The target is a YPDG domain-containing protein from Staphylococcus pseudintermedius: GSSEETPVKVTVDTPDSGNHDPGYEEGHTKPNVPVEVPQTKDPNVPPGTTFEIPPAGIPEGWTAEVDPDDGTVTVTPPADATPGTSVDIPVKVTYPDGSSEETPVKVTVDTPDSGNHDPGYEEGHTKPNVPVEVPQTKR

Our starting design is a 75-residue minibinder: SSEDEELRRARRAAYRRSLENLTRMEEATENAYRNLERKIAERPSPGLRESLRRTAELLRRIRARMARLRRALAQ

The two are predicted to dock like this:
């Protein structure tokens, strides 16, 4: 062996933003109750990726933050949030190769008394509309 | 290297952003804690006490994350 070593491997792969698709499932919570929404759409986000939430993207009265290293978002609606309200909070994802993208985390405020009693057929049976592929939280 | 400096700068900016957002969250969570204390003083209940305990735990987690970020930014 006196031939040249191959000193370096070149890592010219697809840009991280084209090879990863981080994202969040919709979060559900109550007024004044925080919800944690982890980044679960892409479990293979590269090490060194950073996450940010610009303050301008946070609705008045709401708080939100994201762990800049692992992407877990925590969102808290205000105590006076209207049940049924949904907001989208932008998360900017910046990869180690400098590419970036934004992905929203949607959080919906559930009604505080929805189904919290003897859910009784009183409340759930008499909804003649769509028999609820989804909970009735659209307000 | 220049690339390493750029990555460090981007990470520090993200950390500062997280601290800003955590500060607002800490304030809101402290406010929630006080509101729960007031409700308990008026009408105690096991559910309210449990909510108070959970809120205190959340505050502790927020503050621990803020402390970690501050240490990282001081380096």
């Amino acid at each position: 062996g006196s031939s040249e070593e191959t000193p370096v491997k070149v890592t010219v792969d697809t840009p991280d933003s084209g090879n990863h698709d981080p994202g969040y499932e919709e979060g559900h919570t109550k007024p004044n109750v925080p919800v944690e929404v982890p980044q679960t759409k892409d479990p293979n986000v590269p090490p060194g990726t950073t996450f940010e939430i610009p303050p301008a993207g946070i609705p008045e009265g709401w708080t939100a933050e994201v762990d800049p290293d692992d992407g877990t978002v925590t969102v808290t609606p205000p105590a006076d949030a209207t049940p049924g309200t949904s907001v989208d909070i932008p998360v900017k994802v910046t990869y180690p190769d400098g590419s970036s993208e934004e992905t929203p985390v949607k959080v919906t405020v559930d009604t505080p008394d929805s189904g919290n009693h003897d859910p009784g057929y009183e409340e759930g049976h008499t909804k003649p509309n769509v028999p609820v592929e989804v909970p009735q939280t659209k307000r | 290297s220049s690339e390493d400096e750029e990555l460090r700068r981007a990470r520090r900016a993200a950390y500062r952003r997280s601290l800003e957002n955590l500060t607002r969250m800490e304030e809101a969570t402290e406010n929630a804690y006080r509101n729960l204390e007031r409700k308990i003083a008026e009408r105690p209940s096991p559910g309210l006490r449990e909510s108070l305990r959970r809120t205190a735990e959340l505050l502790r987690r927020i503050r621990a994350r803020m402390a970690r970020l501050r240490r990282a930014l001081a380096q």

The site spans strands and loops. The binder's first helix lies across target residues including Glu52, Ile53, Glu65 and Pro68, while its second presents arginines to the target's acidic Glu36, Glu65 and Asp67. Every structure and outcome here is a prediction, untested by experiment. We build each mutant on the best design so far, the incumbent, and compare the two.

## Mutant 1: L7I/R11K/Y15F

We begin with L7I/R11K/Y15F, and predicted binding is greatly reduced. Binder Leu7 and Arg11 originally touch target Pro96 and Thr50, and binder Tyr15 hydrogen-bonds to target Asp69. The mutant cannot be placed reliably. Phenylalanine's missing hydroxyl may matter, but we cannot separate the three substitutions.

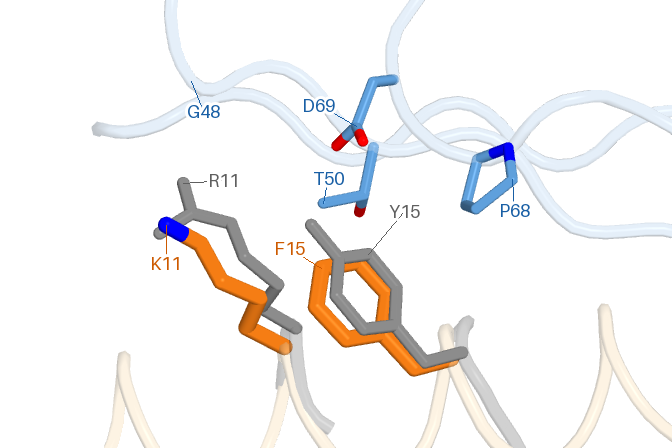
R11K/Y15F overlaid on the earlier pose near target Thr50, Pro68 and Asp69, with old side chains gray, new ones orange and target residues blue. Here and below, any dashes link polar atoms that lie close in one sampled model; some don't hold up in repeat predictions, and the text doesn't count them.

## Mutant 2: A10E

A10E comes out far behind in the prediction. Binder Ala10 has no steady contact to lose, so contacts do not explain why the pose becomes uncertain. An added negative charge may suit this acidic target poorly.

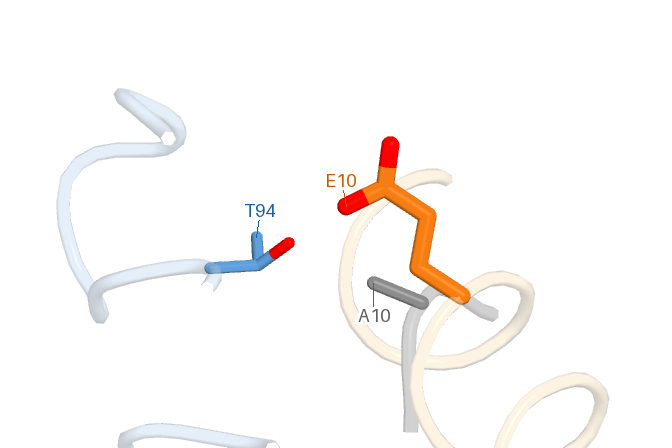
A10E with target Thr94.

## Mutant 3: L58I

With L58I, the modelled interface deteriorates. Leucine rests against target Pro34, and isoleucine also reaches Glu36. But the pose shifts, and binder Arg17 loses target Ile53, so a local gain may carry a cost elsewhere.

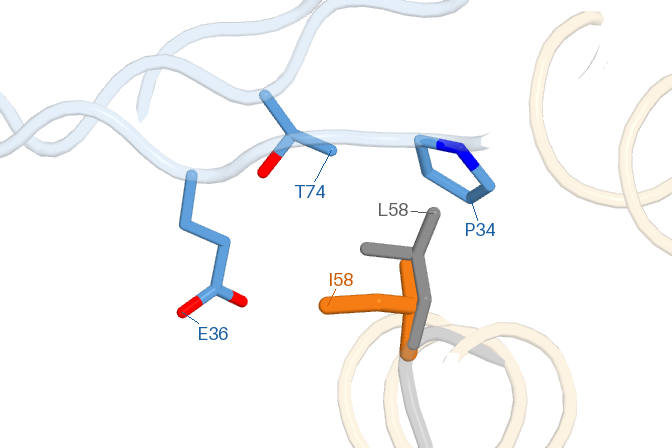
L58I near target Pro34 and Glu36, with the old binder overlaid on the new pose.

## Mutant 4: R17N

R17N is predicted to be helpful and gives us a new incumbent. Arginine lies along target Ile53, Pro54 and Pro55, whereas asparagine touches Glu52 and hydrogen-bonds to the Ile53 backbone. The pose shifts, bringing binder Ala14 against target Thr50. A short amide plausibly suits this accessible backbone better than a long, flexible side chain.

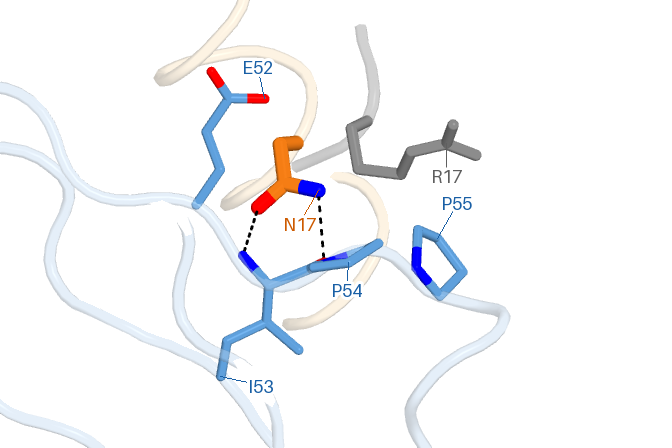
R17N with target Glu52, Ile53, Pro54 and Pro55.

## Mutant 5: A14W/Y15I

For A14W/Y15I, the predicted effect is strongly negative. In the incumbent, Ala14 sits against target Thr50 and Glu52, and Tyr15 against target Pro68 and Asp69. Now no convincing arrangement emerges. Tryptophan may crowd the surface, while isoleucine gives up tyrosine's ring and hydrogen bond.

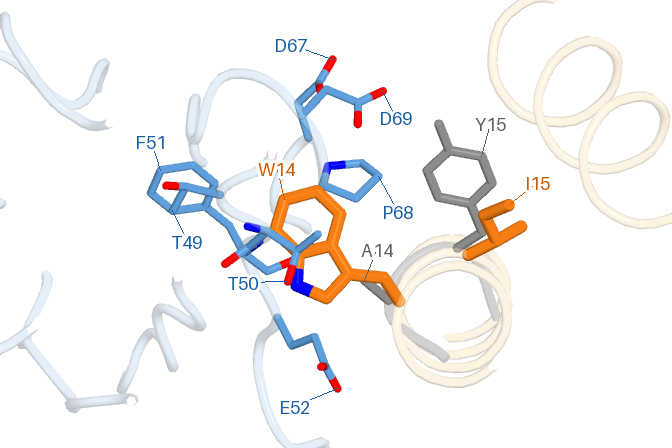
A14W/Y15I overlaid on the earlier pose near target Thr50, Glu52, Pro68 and Asp69.

## Mutant 6: N21F

N21F sharply reduces predicted binding. Binder Asn21 hydrogen-bonds to the target's Ile53 backbone and touches its Glu65; with phenylalanine, the binder's placement is uncertain. A rigid, nonpolar ring probably fits this polar spot badly.

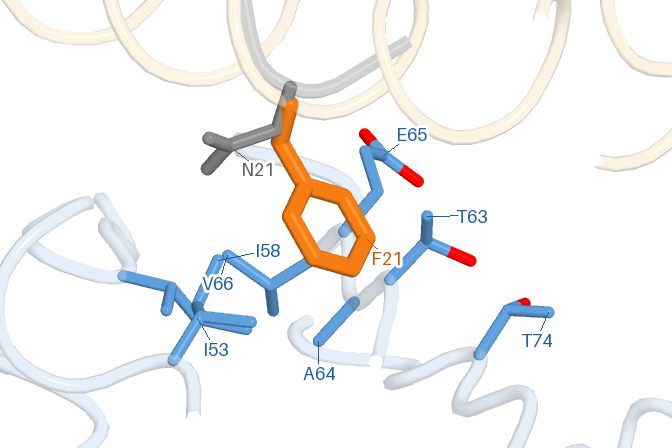
N21F overlaid on the earlier pose near target Ile53, Ile58 and Glu65.

## Mutant 7: M25Y/L58F

Next comes M25Y/L58F, and the modelled interface deteriorates severely. Binder Met25 spreads over target Thr63, Ala64, Glu65 and Thr74, and binder Leu58 meets target Pro34. With aromatics at both positions, we get no dependable pose. Either ring may be too bulky.

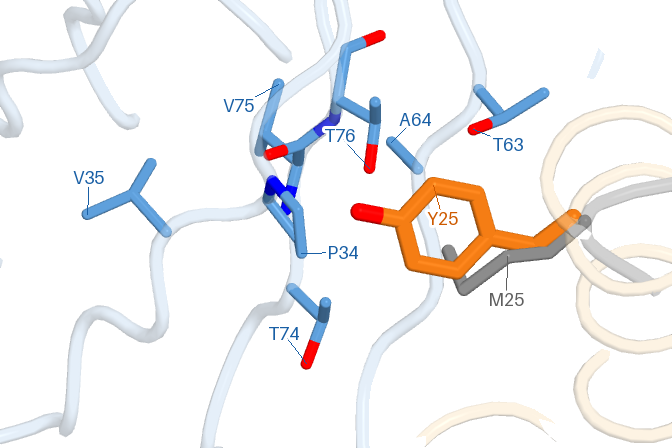
M25Y overlaid on the earlier pose near target Thr63, Ala64 and Thr74.

## Mutant 8: A14I

A14I alone is predicted to be very harmful. Isoleucine keeps alanine's contact with target Thr50 but loses Glu52. As the pose shifts, binder Leu7 leaves target Pro96, binder Asn17 leaves target Glu52, and binder Arg65 loses its salt bridge to target Asp67. The larger, branched side chain seems to lever the binder out of position.

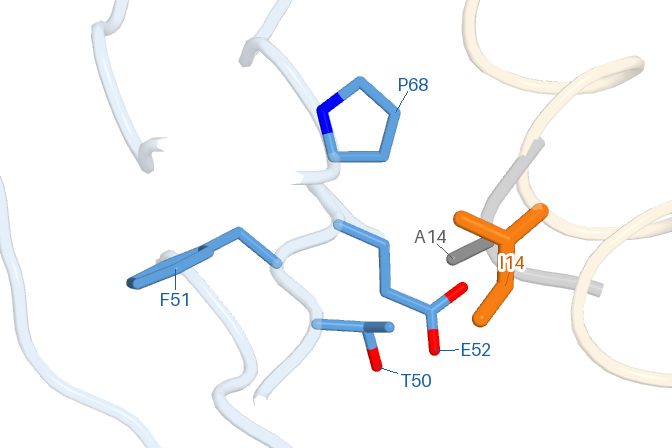
A14I with target Thr50, Phe51 and Glu52.

## Mutant 9: L22F/R43Y/L48M

The prediction puts L22F/R43Y/L48M far behind. The binder sits differently: its residue 22 trades target Glu65 for Val10. Its residues 43 and 48, previously almost uninvolved, reach the target stretch from Glu101 to Pro104. We cannot tell which substitution drives the move.

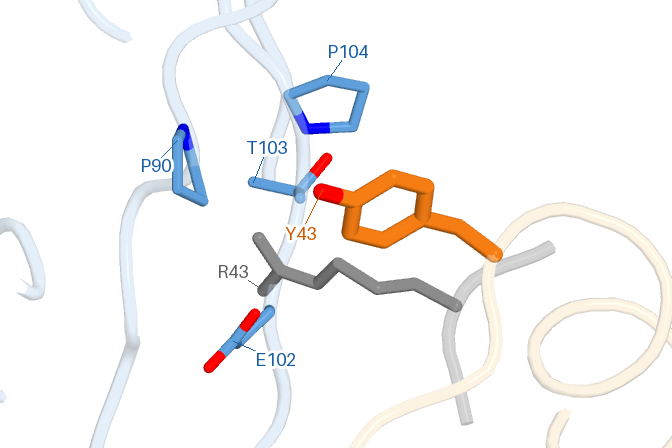
R43Y near target Glu102, Thr103 and Pro104, with the old binder overlaid on the new pose.

## Mutant 10: E20A/L22I/L69F

With E20A/L22I/L69F, predicted binding falls steeply. Binder Glu20 and Leu69 only graze target Pro55 and Pro68, while binder Leu22 leans on target Glu65. The mutant has no trustworthy placement. Isoleucine branches close to the backbone and may fit the helix less well, but the cause is unresolved.

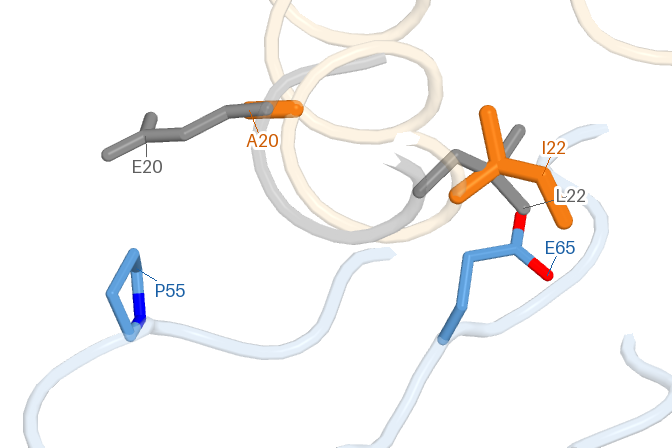
E20A/L22I overlaid on the earlier pose near target Pro55 and Glu65.

## Mutant 11: A32S/L58I

A32S/L58I improves the modelled interface, and we carry both forward. Where alanine only brushes target Asn32, serine settles against it and hydrogen-bonds to its backbone. Binder Ile58 extends leucine's contact with target Pro34 to Val35 and Glu36.

The pose shifts: binder Arg54 hydrogen-bonds to target Thr29 and the Pro34 backbone, and binder Thr55 meets that proline. Meanwhile, binder Ala14 and Asn17 lose some packing, and Asn21 its hydrogen bond. Recall that L58I alone comes out behind. Serine may make the difference, but R17N is now present too.

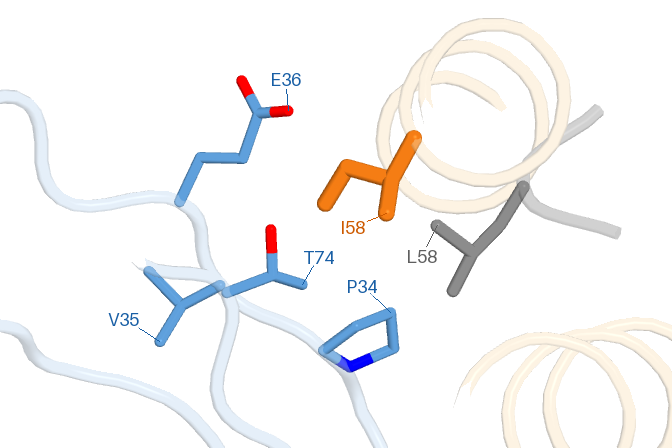
L58I with target Pro34, Val35 and Glu36.

## Mutant 12: N21Q/M25L/E27A

N21Q/M25L/E27A comes out ahead in the prediction and becomes the incumbent. Glutamine, one carbon longer than asparagine, restores the hydrogen bond to the target's Ile53 backbone and touches target Ile58. Leucine keeps methionine's contacts with target Thr63 and Thr74 but drops Ala64. Binder residue 27 has no steady contact either way, though removing an acid may ease repulsion.

Elsewhere, binder Ser18 and Ala28 gain packing against target Glu65 and Thr76, while binder Arg54 loses its hydrogen bonds. No single substitution can take the credit.

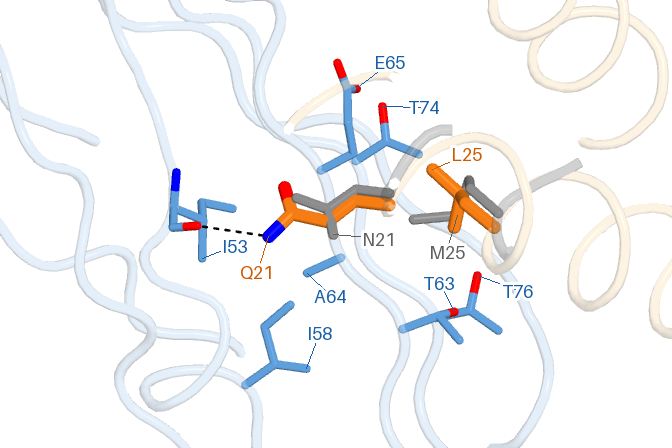
N21Q/M25L with target Ile53, Ile58, Thr63 and Thr74.

## Mutant 13: R43E/R65H

The predicted effect of R43E/R65H is strongly negative. Binder Arg65 forms salt bridges with target Glu65 and Asp67, which a shorter, mostly neutral histidine probably cannot sustain. In a different pose, histidine merely skims target Thr6, and the binder's previously free residue 43 meets target Pro104.

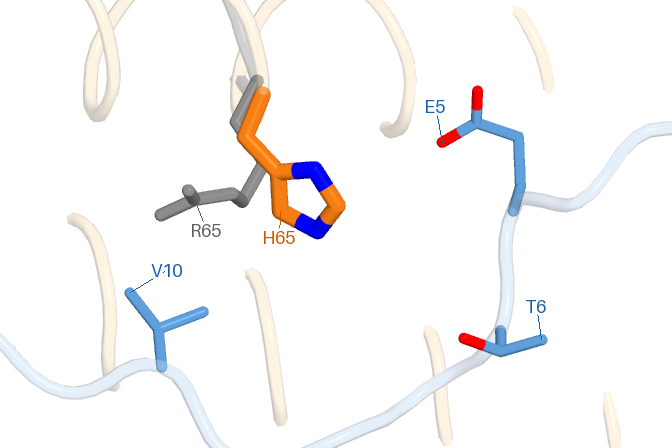
R65H near target Glu5, Thr6 and Val10, with the old binder overlaid on the new pose.

## Mutant 14: L22Y/R68G

L22Y/R68G is predicted to be very harmful. Glycine erases binder Arg68's salt bridges to target Asp67 and Asp69 and may loosen the helix. The binder adopts another pose, with its residue 22 leaving target Glu65 to touch Pro38 and hydrogen-bond to Glu36. Either substitution could be responsible.

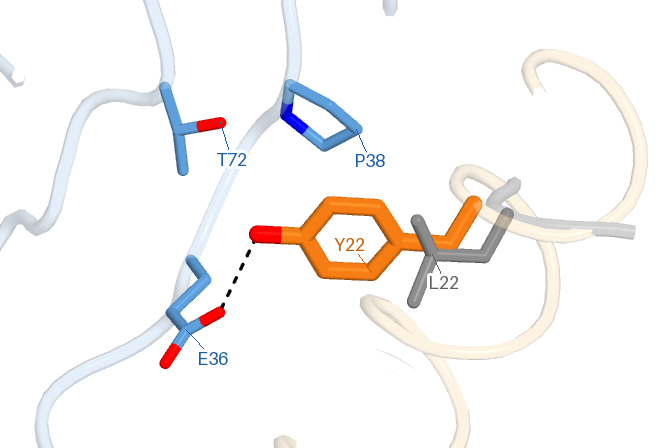
L22Y near target Glu36 and Pro38, with the old binder overlaid on the new pose.

## Mutant 15: Q21R/A28R/I58L

Under Q21R/A28R/I58L, the modelled interface deteriorates sharply. Binder Arg28 gains hydrogen bonds to target Asn32 and Thr63, but binder residue 58 loses target Val35. In the shifted pose, binder residues 17 and 21 both lose their bonds to the target's Ile53 backbone. Extra positive charge apparently cannot replace fit, even on an acidic target.

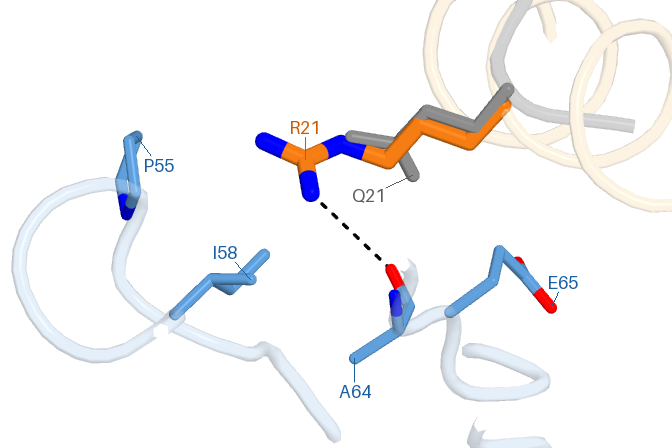
Q21R near target Ile58 and Glu65, with the old binder overlaid on the new pose.

## Mutant 16: L7E/I58V/R61L

L7E/I58V/R61L leaves predicted binding much reduced, with no clear pose. Leucine cannot reproduce binder Arg61's salt bridge to target Glu36, and valine offers less surface to target Pro34 and Val35. Glutamate adds charge where binder Leu7 lightly meets target Tyr95 and Pro96. Any of these may contribute.

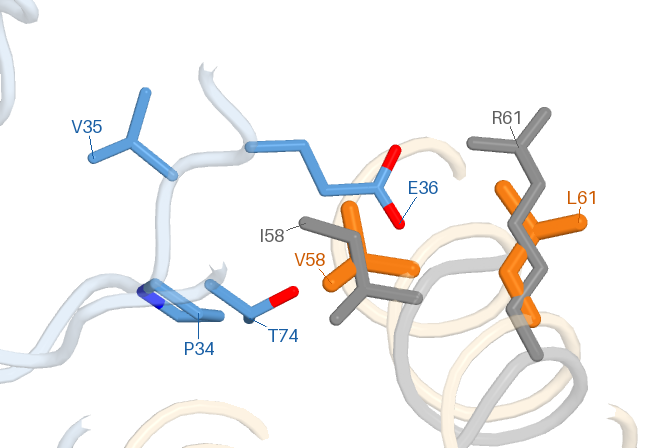
I58V/R61L overlaid on the earlier pose near target Pro34, Val35 and Glu36.

## Mutant 17: A14S/L25E/R43H

A14S/L25E/R43H falls far behind in the prediction, and its placement is unresolved. Binder Ala14 touches target Glu52, binder Leu25 covers target Thr63 and Thr74, and binder Arg43 has no steady partner. Burying a glutamate near target Glu65 is a plausible culprit, though it is not tested alone.

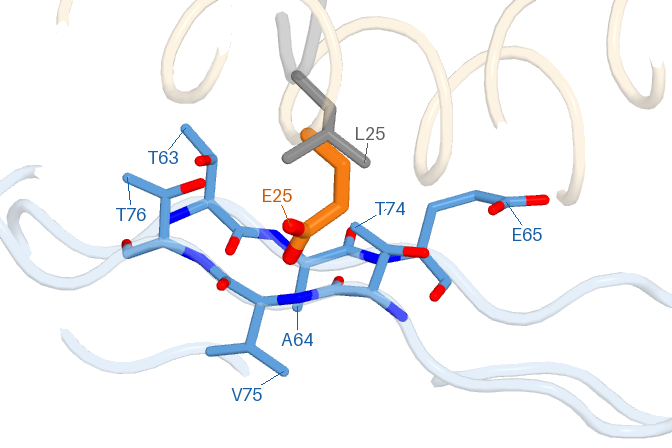
L25E overlaid on the earlier pose near target Thr63, Glu65 and Thr74.

## What the target wants

Our best design carries R17N/N21Q/M25L/E27A/A32S/L58I: SSEDEELRRARRAAYRNSLEQLTRLEAATENSYRNLERKIAERPSPGLRESLRRTAEILRRIRARMARLRRALAQ

Its interface is confidently modelled, and predicted binding is greatly improved over the start.

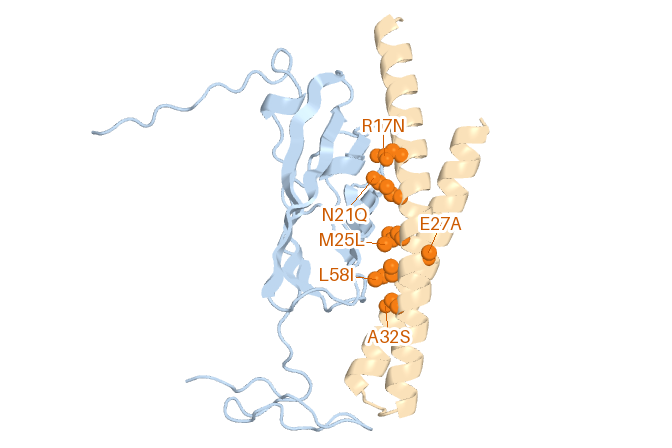
The final complex, with the target pale blue, the binder pale orange and the substituted side chains as orange spheres.

So what do the predictions favor? On the binder's first helix, they favor neutral polar side chains that reach target backbone: Asn17 and Gln21 for target Ile53, and Ser32 for target Asn32. Binder position 14 is best kept small. Binder Tyr15 and Ser18 offer hydroxyls to target Asp69 and Glu65.

For packing, they favor medium-sized aliphatic residues: binder Leu22, Leu25 and, in this background, Ile58. On the second helix, they favor keeping Arg61, Arg65 and Arg68 opposite target Glu36, Glu65, Asp67 and Asp69.

Among single substitutions in the binder, the predictions warn most against an acid at 10, bulk at 14 and an aromatic ring at 21. They also disfavor aromatics at 22, 25 and 58, an acid at 25, and loss of the salt-bridging arginines, though those lessons come from combined substitutions and are less certain.